Student: I'm studying a nanobody modelled against the GemA protein from Alphaproteobacteria, possibly just one domain of it. Numbering is sequential along each chain, not an antibody scheme.
The target sequence: MTSRRMTLAKIHIAKKDLGLSDDDYRFTLETVTGTDSCGNMSDRQLTKVLDHFKEKGWTPKKRQTFKAKSIHADVRLIYALWWDLHASGKLDCTKDQRRTALTRFVKRMTGIDNPEWLEGKNAQDIIEACKAMKKRKEK
The starting nanobody: QVQLVESGGGLVQAGGSLRLSCAASGSITSTSSMGWYRQAPGKQRELVAAIFPSGSTNYADSVKGRFTLSRDNAKNTVYLQMNSLKPEDTAVYYCNVYMNKDYWGQGTQVTVSS

Backbone model:
């Protein structure tokens, strides 16, 4: 499966999940990329669209399994812990940089490129690392 | 201010072993996420092995079964035992810790001759 095909599928799912009308969807595409159709977009433009939807609160849904809810809960907890670390002065980054800092940290410690993909052992390891950072005495 | 000092690199024949050490300033190894990374000429820096405060470890697939990461919290030092070394393991090896941001050591050269 190509990266372009995967990105297009995610954008289509995001439109449905966010409840966007065709008009709102096309307006969003034009605002973000300058074109109102994914067919005319470069791969870079498609990524910008997907990132925009994620910034507006969209998260990819996984197929429902007994583990699916716990995976989403672990990722949500990681973001909450990381945001709290930043808000309490524990991270040396700006508010705009905190997501990128988490992405880099996760990549360095687990090899996983996207924090949204964390599950199982890797998610638990990141959760415990965040808790350890929160407990560290500042000097 | 965190300082990391790597040592233990050198020249070794294929099949040989080396033990890298990363001594950190202060008592940080029990509460911090740390790791070893390497960079070969013309390549990007890549993860070799990482250790979390919990003691949980991750290894790159290329080194699993050959390299062992450990820590000594009393000495504030993290070790990388490298066995069955191959020429492909030739690189500068860096220690990293994440506190409020990434801190990197200066690196130690490992050269594995065929």
């Amino acid at each position: 499966m190509t990266s372009r095909r995967m990105t297009l599928a995610k954008i289509h799912i995001a439109k449905k999940d966010l409840g966007l009308s065709d008009d709102d969807y096309r307006f969003t595409l034009e605002t973000v990329t300058g074109t109102d159709s994914c067919g005319n977009m470069s791969d870079r433009q498609l990524t910008k669209v997907l990132d925009h939807f994620k910034e507006k609160g969209w998260t990819p849904k996984k197929r429902q399994t007994f583990k699916a809810k716990s995976i989403h809960a672990d990722v949500r907890l990681i973001y909450a812990l990381w945001w709290d670390l930043h808000a309490s002065g524990k991270l040396d980054c700006t508010k705009d940089q905190r997501r990128t800092a988490l992405t880099r940290f996760v990549k360095r410690m687990t090899g996983i490129d996207n924090p949204e993909w964390l599950e199982g052992k890797n998610a638990q390891d990141i959760i415990e690392a965040c808790k350890a950072m929160k407990k560290r005495k500042e000097k | 201010q965190v300082q990391l000092v790597e040592s233990g690199g050198g020249l070794v024949q294929a099949g040989g072993s080396l033990r890298l050490s990363c001594a950190a300033s202060g008592s940080i190894t029990s509460t911090s996420s740390m790791g070893w990374y390497r960079q070969a000429p013309g390549k990007q820096r890549e993860l070799v092995a990482a250790i979390f405060p919990s003691g949980s470890t991750n290894y790159a697939d290329s080194v699993k079964g050959r390299f062992t990461l450990s820590r000594d919290n009393a000495k504030n030092t993290v070790y990388l035992q490298m066995n069955s070394l191959k020429p492909e393991d030739t690189a500068v090896y860096y220690c990293n810790v994440y506190m409020n941001k990434d801190y990197w050591g200066q690196g130690t050269q490992v050269t594995v001759s065929s």
How does this starting design sit?

Tutor: In the model, all three CDRs lie across target helices and nearby loops. CDR1 is near Arg136, where Thr31 makes a backbone hydrogen bond, while Ser33 packs against Phe105 and Met109. In CDR2, Phe52 covers Met109, Asp125, Ile126 and Ala129, and Ser56 and Asn58 hydrogen-bond to Lys121. In CDR3, Tyr98 rests on Trp82, Phe105 and Met133, and Lys101 and Asp102 form salt bridges with the target's Asp92 and Arg108. Everything here, shapes and rankings alike, is computed; no binding has been tested in the laboratory.

Student: The first candidate carries Ile51→Phe, in CDR2. How does it fare?

Tutor: It is predicted to rank lower, so the template stays as it was. Residue 51 only grazes the target's Met109 either way. The differences are around it: Pro53 gains Phe105 and Met133, but Ser33 loses Phe105, Ala50 loses Met109 and Phe52 loses Ile126. The larger ring probably disturbs its neighbours without earning a contact of its own.

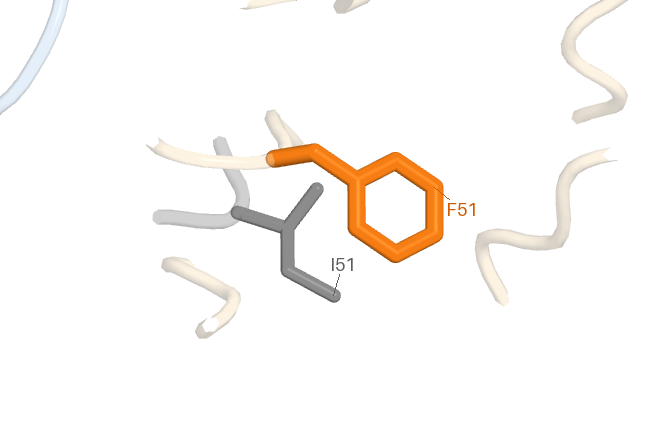
Ile51→Phe in close-up, with the old side chain gray and the new one orange; target residues would be blue, but none is close enough to be drawn. The close-ups each come from a single predicted structure, whose polar contacts are dashed; the discussion ignores those that don't recur across predictions.

Student: Next is Ser33→Ile, in CDR1. What does a bulkier, greasier side chain do there?

Tutor: This candidate ranks far lower in the predictions, and the template is kept. Ser33 packs on the target's Phe105 and Met109. With Ile33 the modelling settles on no reliable placement, so there are no new contacts to compare. Those neighbours are nonpolar, so greasiness should suit them; bulk is the likelier problem.

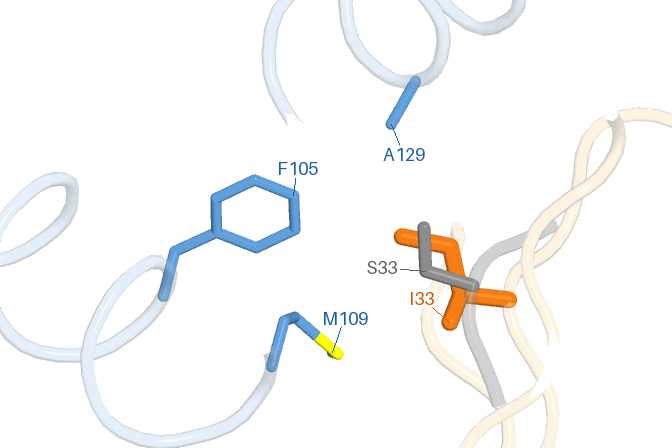
Ser33→Ile, with the target's Phe105, Met109 and Ala129.

Student: Then three mutations together: Ser32→Tyr in CDR1, Ile51→Met in CDR2 and Tyr98→Arg in CDR3.

Tutor: The trio is predicted to rank far lower, leaving the template unchanged. Before the change, Ser32 and Ile51 make only marginal contact, with Arg136 and Met109, while Tyr98 packs on Trp82, Phe105 and Met133. The new complex has no dependable pose. Putting a charged Arg among those nonpolar side chains may well hurt, but nothing here separates the three mutations.

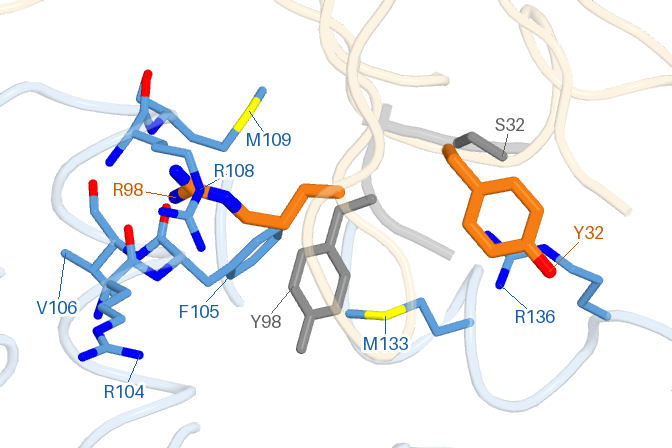
Ser32→Tyr/Tyr98→Arg laid onto the earlier pose, near the target's Arg104, Phe105, Val106, Arg108, Met109, Met133 and Arg136.

Student: What about Phe52→Leu/Ser56→Gly in CDR2 with Asp102→Asn in CDR3?

Tutor: Far lower again, by prediction, and the template holds. All three positions are busy beforehand: Phe52 on Met109, Asp125, Ile126 and Ala129; Ser56 hydrogen-bonded to Lys121 and Asp125; Asp102 in a salt bridge with Arg108. The candidate's placement is too uncertain to read. It gives up an aromatic ring, a hydroxyl and a negative charge at once, so the blame can't be divided.

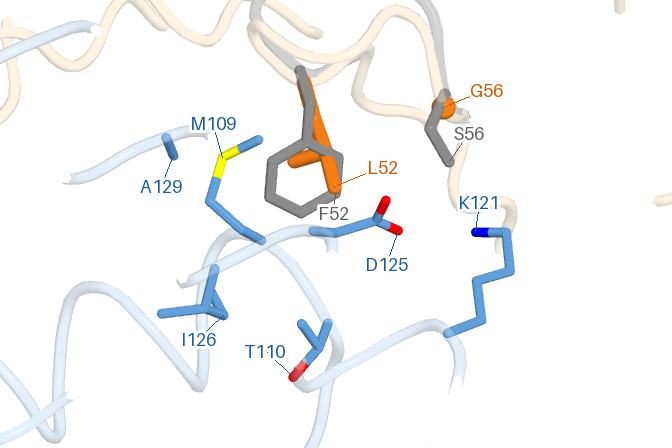
Phe52→Leu/Ser56→Gly laid onto the earlier pose, near the target's Met109, Thr110, Lys121, Asp125, Ile126 and Ala129.

Student: Now a single mutation, Met99→Tyr, in CDR3.

Tutor: This one is predicted to rank higher and becomes the new template. Met99 packs on the target's Arg136. Tyr99 still does, and its backbone now hydrogen-bonds to Arg136 as well; Thr31 also gains a hydrogen bond to that residue. An aromatic ring is a good partner for the flat, positively charged end of an arginine, which may be part of the gain.

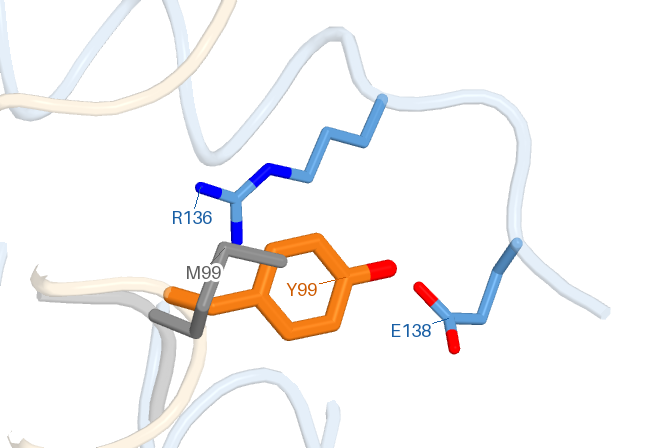
Met99→Tyr, with the old binder laid onto the new pose, beside the target's Arg136 and Glu138.

Student: With Tyr99 in the template, the next candidate has Thr31→Ile in CDR1.

Tutor: It ranks lower in the predictions, so Thr31 stays. Thr31 packs on Arg136 and hydrogen-bonds to it through both backbone and side chain. Ile31 hardly meets Arg136, the whole pose shifts, and Ser32 loses its own hydrogen bond there. Ile has no hydroxyl to offer a charged partner, which plausibly contributes.

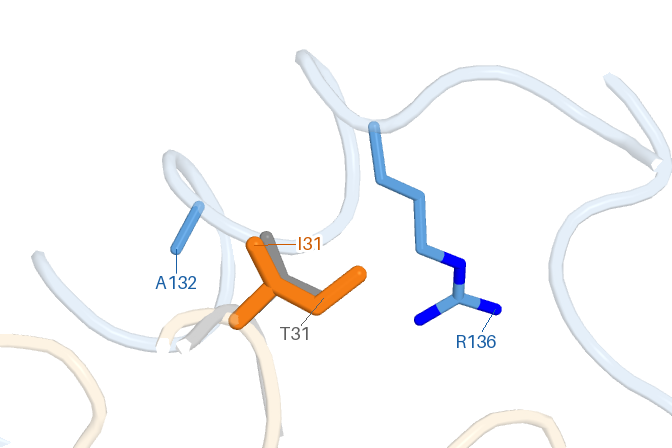
Thr31→Ile, with the target's Ala132 and Arg136.

Student: Back to position 33 in CDR1: Ser33→Trp.

Tutor: The predicted ranking is far lower, and the template doesn't change. Ser33 sits against Phe105 and Met109, and the model finds no trustworthy arrangement with Trp33 in its place. As with Ile, a large side chain seems to be too much for this spot.

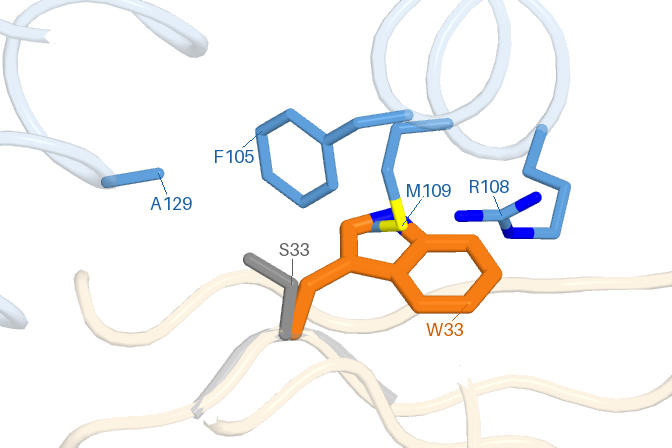
Ser33→Trp laid onto the earlier pose, near the target's Phe105, Arg108, Met109 and Ala129.

Student: Another trio: Ser33→Gly in CDR1, Pro53→Leu in CDR2 and Asn96→Tyr in CDR3.

Tutor: Together they are predicted to rank higher, so all three enter the template. Gly33 only brushes Met109, having given up Ser33's packing, and Leu53 merely grazes Ala132, where Pro53 packed on Ala129 and Ala132. Tyr96, by contrast, packs on Arg108 and Met109, where Asn96 scarcely reached Arg108. Elsewhere, Ser32 gains Met133 and Tyr99 a hydrogen bond to Glu138, while Thr31 loses its contacts with Arg136. Tyr96 looks like the likeliest source of the gain, but this candidate alone can't prove it.

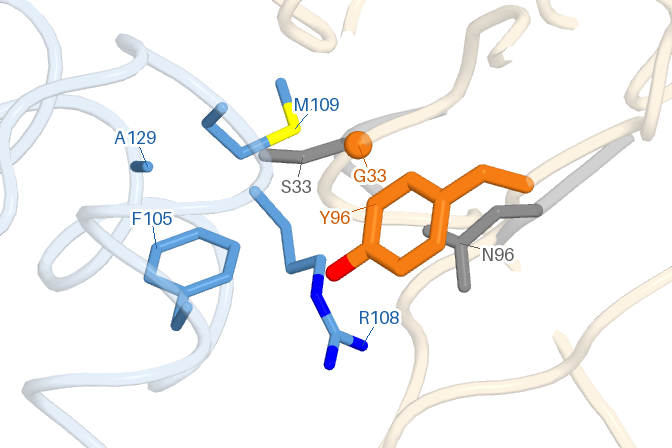
Ser33→Gly/Asn96→Tyr, with the target's Phe105, Arg108, Met109 and Ala129.

Student: So what happens with Tyr96→Asp in that new template?

Tutor: It ranks far lower by prediction, and Tyr96 remains. Tyr96 packs on Arg108 and Met109; Asp96 leaves the model without a convincing pose. A negative charge might be expected to please Arg108, but it can't replace an aromatic surface over Met109.

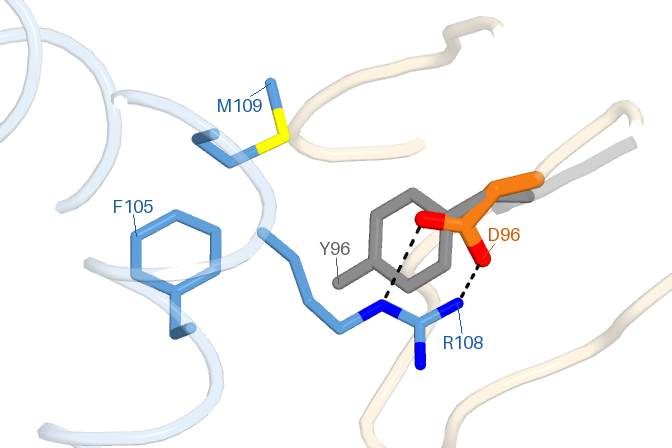
Tyr96→Asp, with the target's Phe105, Arg108 and Met109.

Student: And Gly26→Ala, at the start of CDR1?

Tutor: The computed ranking falls far lower, so Gly26 is kept. Neither Gly26 nor Ala26 has a lasting contact with the target. Thr31 regains packing on Arg136 and Ser32 loses Met133, which is too little to explain so large a drop. An effect on the loop's own shape is possible, but the contacts don't show one.

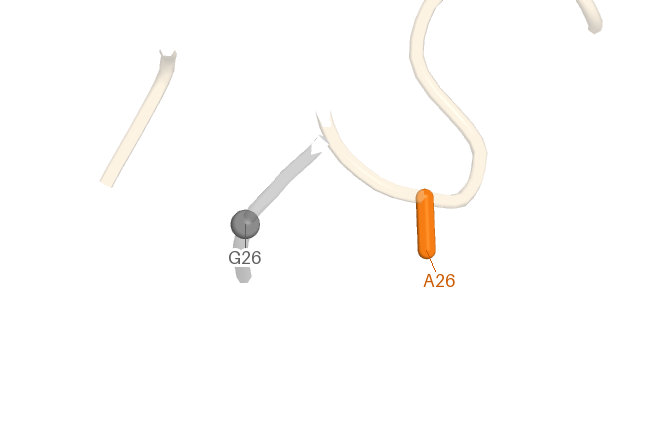
Gly26→Ala, with the old binder laid onto the new pose; no target residue is close enough to be drawn.

Student: Position 96 again, this time Tyr96→Asn, which restores the starting residue there.

Tutor: It is predicted to rank far lower, and the template stands. Asn96 does pack on Arg108 and hydrogen-bond to it, but the contact with Met109 is gone. The small polar side chain probably can't cover what the ring covers. This also isolates Tyr96: with Gly33 and Leu53 in place, the design depends on it.

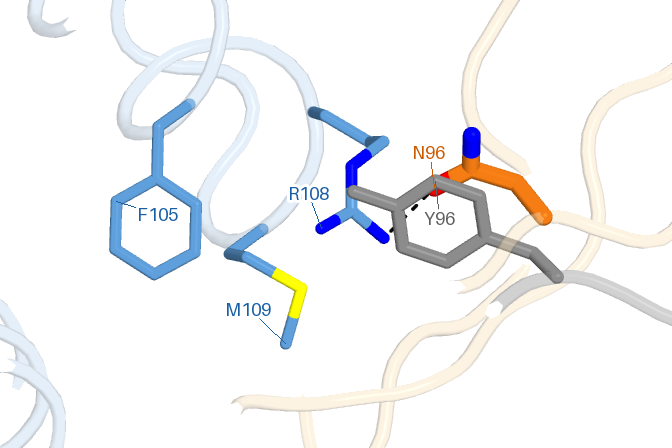
Tyr96→Asn, with the target's Phe105, Arg108 and Met109.

Student: Position 33 is now glycine. What does Gly33→Ile do?

Tutor: Its predicted rank is far lower, so the glycine stays. Ile33 actually gains contacts, packing on Phe105, Met109 and Ala129 where Gly33 only skims Met109, while Phe52 loses Ile126. More contact, then, doesn't mean a better ranking. Crowding is a reasonable inference, since Ile and Trp also fared badly in place of Ser33.

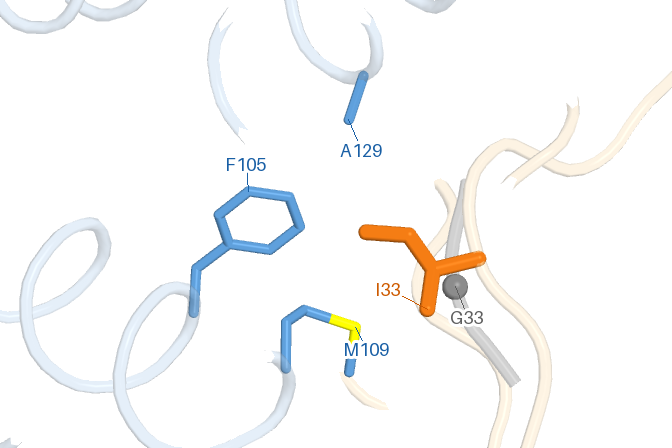
Gly33→Ile, with the target's Phe105, Met109 and Ala129.

Student: Next, Ser27→Leu/Ser32→Pro in CDR1 with Tyr99→Phe in CDR3.

Tutor: This candidate ranks about level with the template in the predictions, so it isn't carried forward. Ser27's slight touch on Lys139 disappears. Pro32 keeps Met133 and adds Ala129, but loses Ser32's hydrogen bond to Arg136. Phe99 keeps the packing and backbone hydrogen bond to Arg136, and loses the one to Glu138. The hydroxyl of Tyr99 may therefore matter less than its ring, though the other two mutations could be masking a cost.

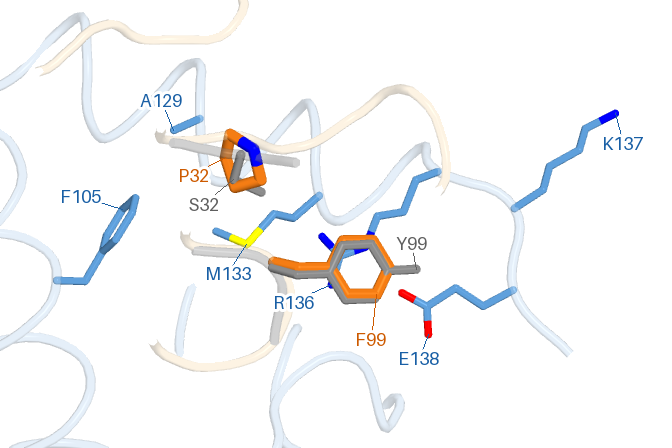
Ser32→Pro/Tyr99→Phe, with the target's Phe105, Ala129, Met133, Arg136, Lys137 and Glu138.

Student: What if Ser32 becomes an acid, Ser32→Asp?

Tutor: No real change in the predicted ranking, and the template keeps Ser32. Both side chains pack on Met133. Asp32 turns the hydrogen bond to Arg136 into a salt bridge, as opposite charges would suggest, yet that brings no visible advantage. The contacts don't say why.

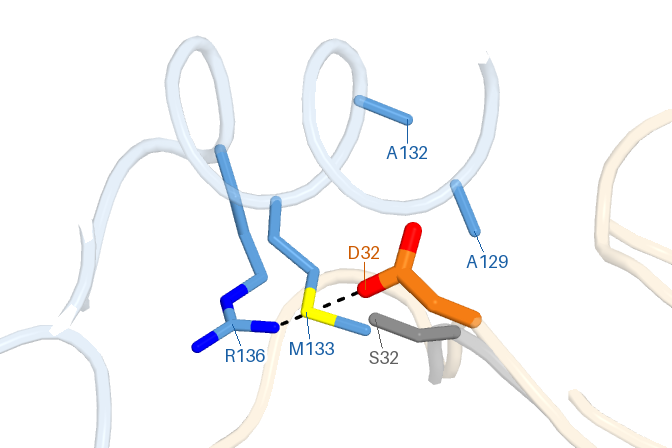
Ser32→Asp, with the target's Ala129, Ala132, Met133 and Arg136.

Student: Asn58→Asp, in CDR2, also adds a negative charge.

Tutor: Here the prediction is far lower, and Asn58 is retained. Its side chain hydrogen-bonds to the backbone of Met109 and to Lys121. With Asp58, no firm pose emerges. An acid should attract Lys121, so that charge can't explain the drop; losing the neutral amide may matter, but the model doesn't settle it.

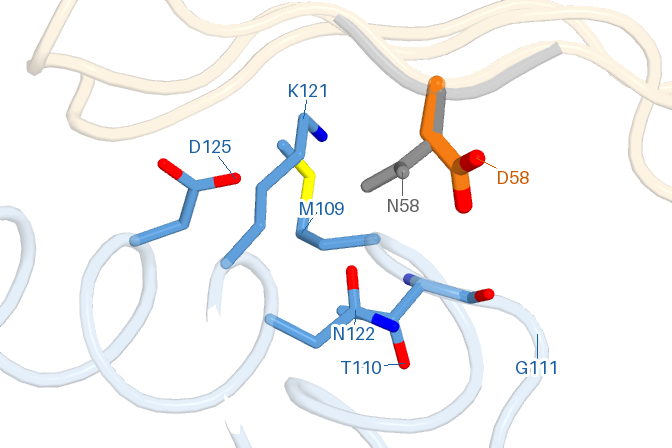
Asn58→Asp laid onto the earlier pose, near the target's Met109, Thr110, Gly111, Lys121, Asn122 and Asp125.

Student: Then Leu53→Val, also in CDR2. That's a modest trim.

Tutor: Modest on paper, but it is predicted to rank far lower, so Leu53 stays. Val53 packs on Ala132, which Leu53 barely meets. Around it, Phe52 picks up Thr110 but loses Ile126 and Ala129, and Ser32 loses Met133. Ser54 gains a hydrogen bond to Asp125. The weakened nonpolar packing of Phe52 is a plausible reason.

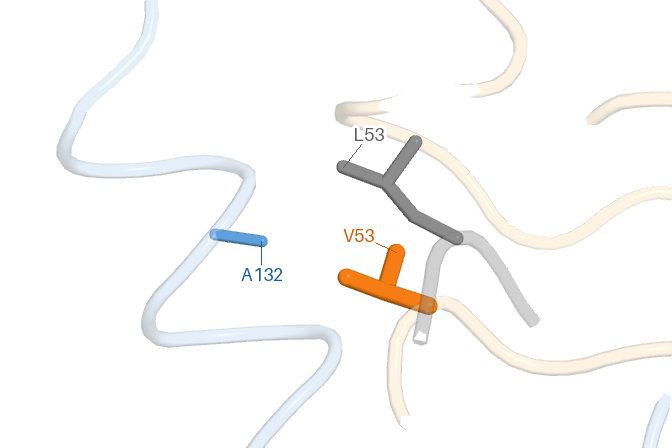
Leu53→Val, with the target's Ala132.

Student: And Leu53→Ile in CDR2 with Tyr96→Val/Asp102→Glu in CDR3?

Tutor: That combination ranks lower by prediction, and the template is unchanged. Ile53 packs on Ala132, and Glu102 keeps the salt bridge to Arg108 while adding Arg104. Val96, however, barely reaches Arg108 and no longer packs on Met109. Losing the ring at 96 fits the earlier results, but the three mutations aren't separated.

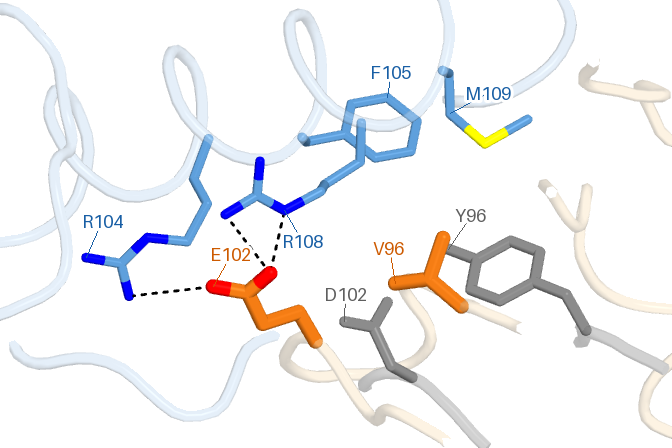
Tyr96→Val/Asp102→Glu, with the target's Arg104, Phe105, Arg108 and Met109.

Student: Which design is the overall best, then?

Tutor: The template formed by Met99→Tyr and then Ser33→Gly/Pro53→Leu/Asn96→Tyr. It is predicted to rank far higher than the starting design, with a confidently modelled interface.
Its sequence: QVQLVESGGGLVQAGGSLRLSCAASGSITSTSGMGWYRQAPGKQRELVAAIFLSGSTNYADSVKGRFTLSRDNAKNTVYLQMNSLKPEDTAVYYCYVYYNKDYWGQGTQVTVSS

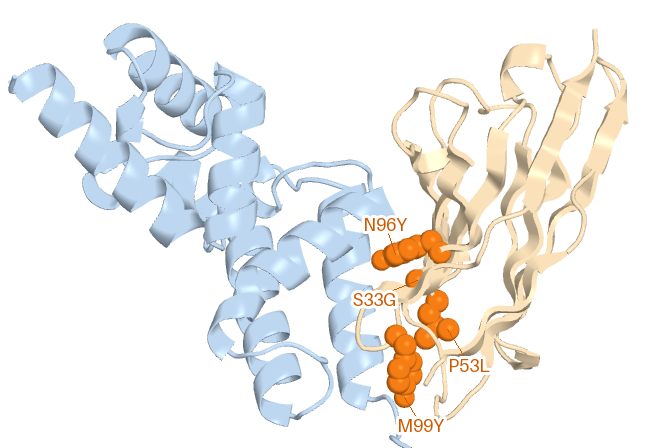
The whole final complex, target pale blue and binder pale orange, with the side chains that differ from the start as orange spheres.

Student: What does this target want from a binder?

Tutor: The predictions favor aromatic side chains over its mixed nonpolar and arginine-rich surface. Tyr96 is the clearest case: it covers Arg108 and Met109, and Asn or Asp there costs a great deal. At 99, Tyr beats Met beside Arg136; Phe may serve too, though it was tried only in company. Tyr98 on Trp82, Phe105 and Met133, and Phe52 on Met109, Ile126 and Ala129, look like anchors, but their replacements came only in groups.

Student: And the polar positions?

Tutor: Keep Asn58 for Lys121 and the backbone of Met109, since Asp is predicted to do badly. An acid at 102 suits Arg108, and Lys101 pairs with Asp92, although neither was tested alone. Position 32 is more forgiving: Ser and Asp rank about level.

Student: What should I avoid?

Tutor: Bulk at 33, where Ile and Trp fail and Ser or Gly is accommodated. Leave Gly26 alone, even though its contacts don't explain why. Keep Ile51 rather than Phe, and Leu53 rather than Val. Thr31→Ile ranked lower beside Tyr99, but that was before Thr31 lost its Arg136 contacts, so hold that lesson loosely. Above all, don't just add contacts: Ile33 gained several and still ranked far lower.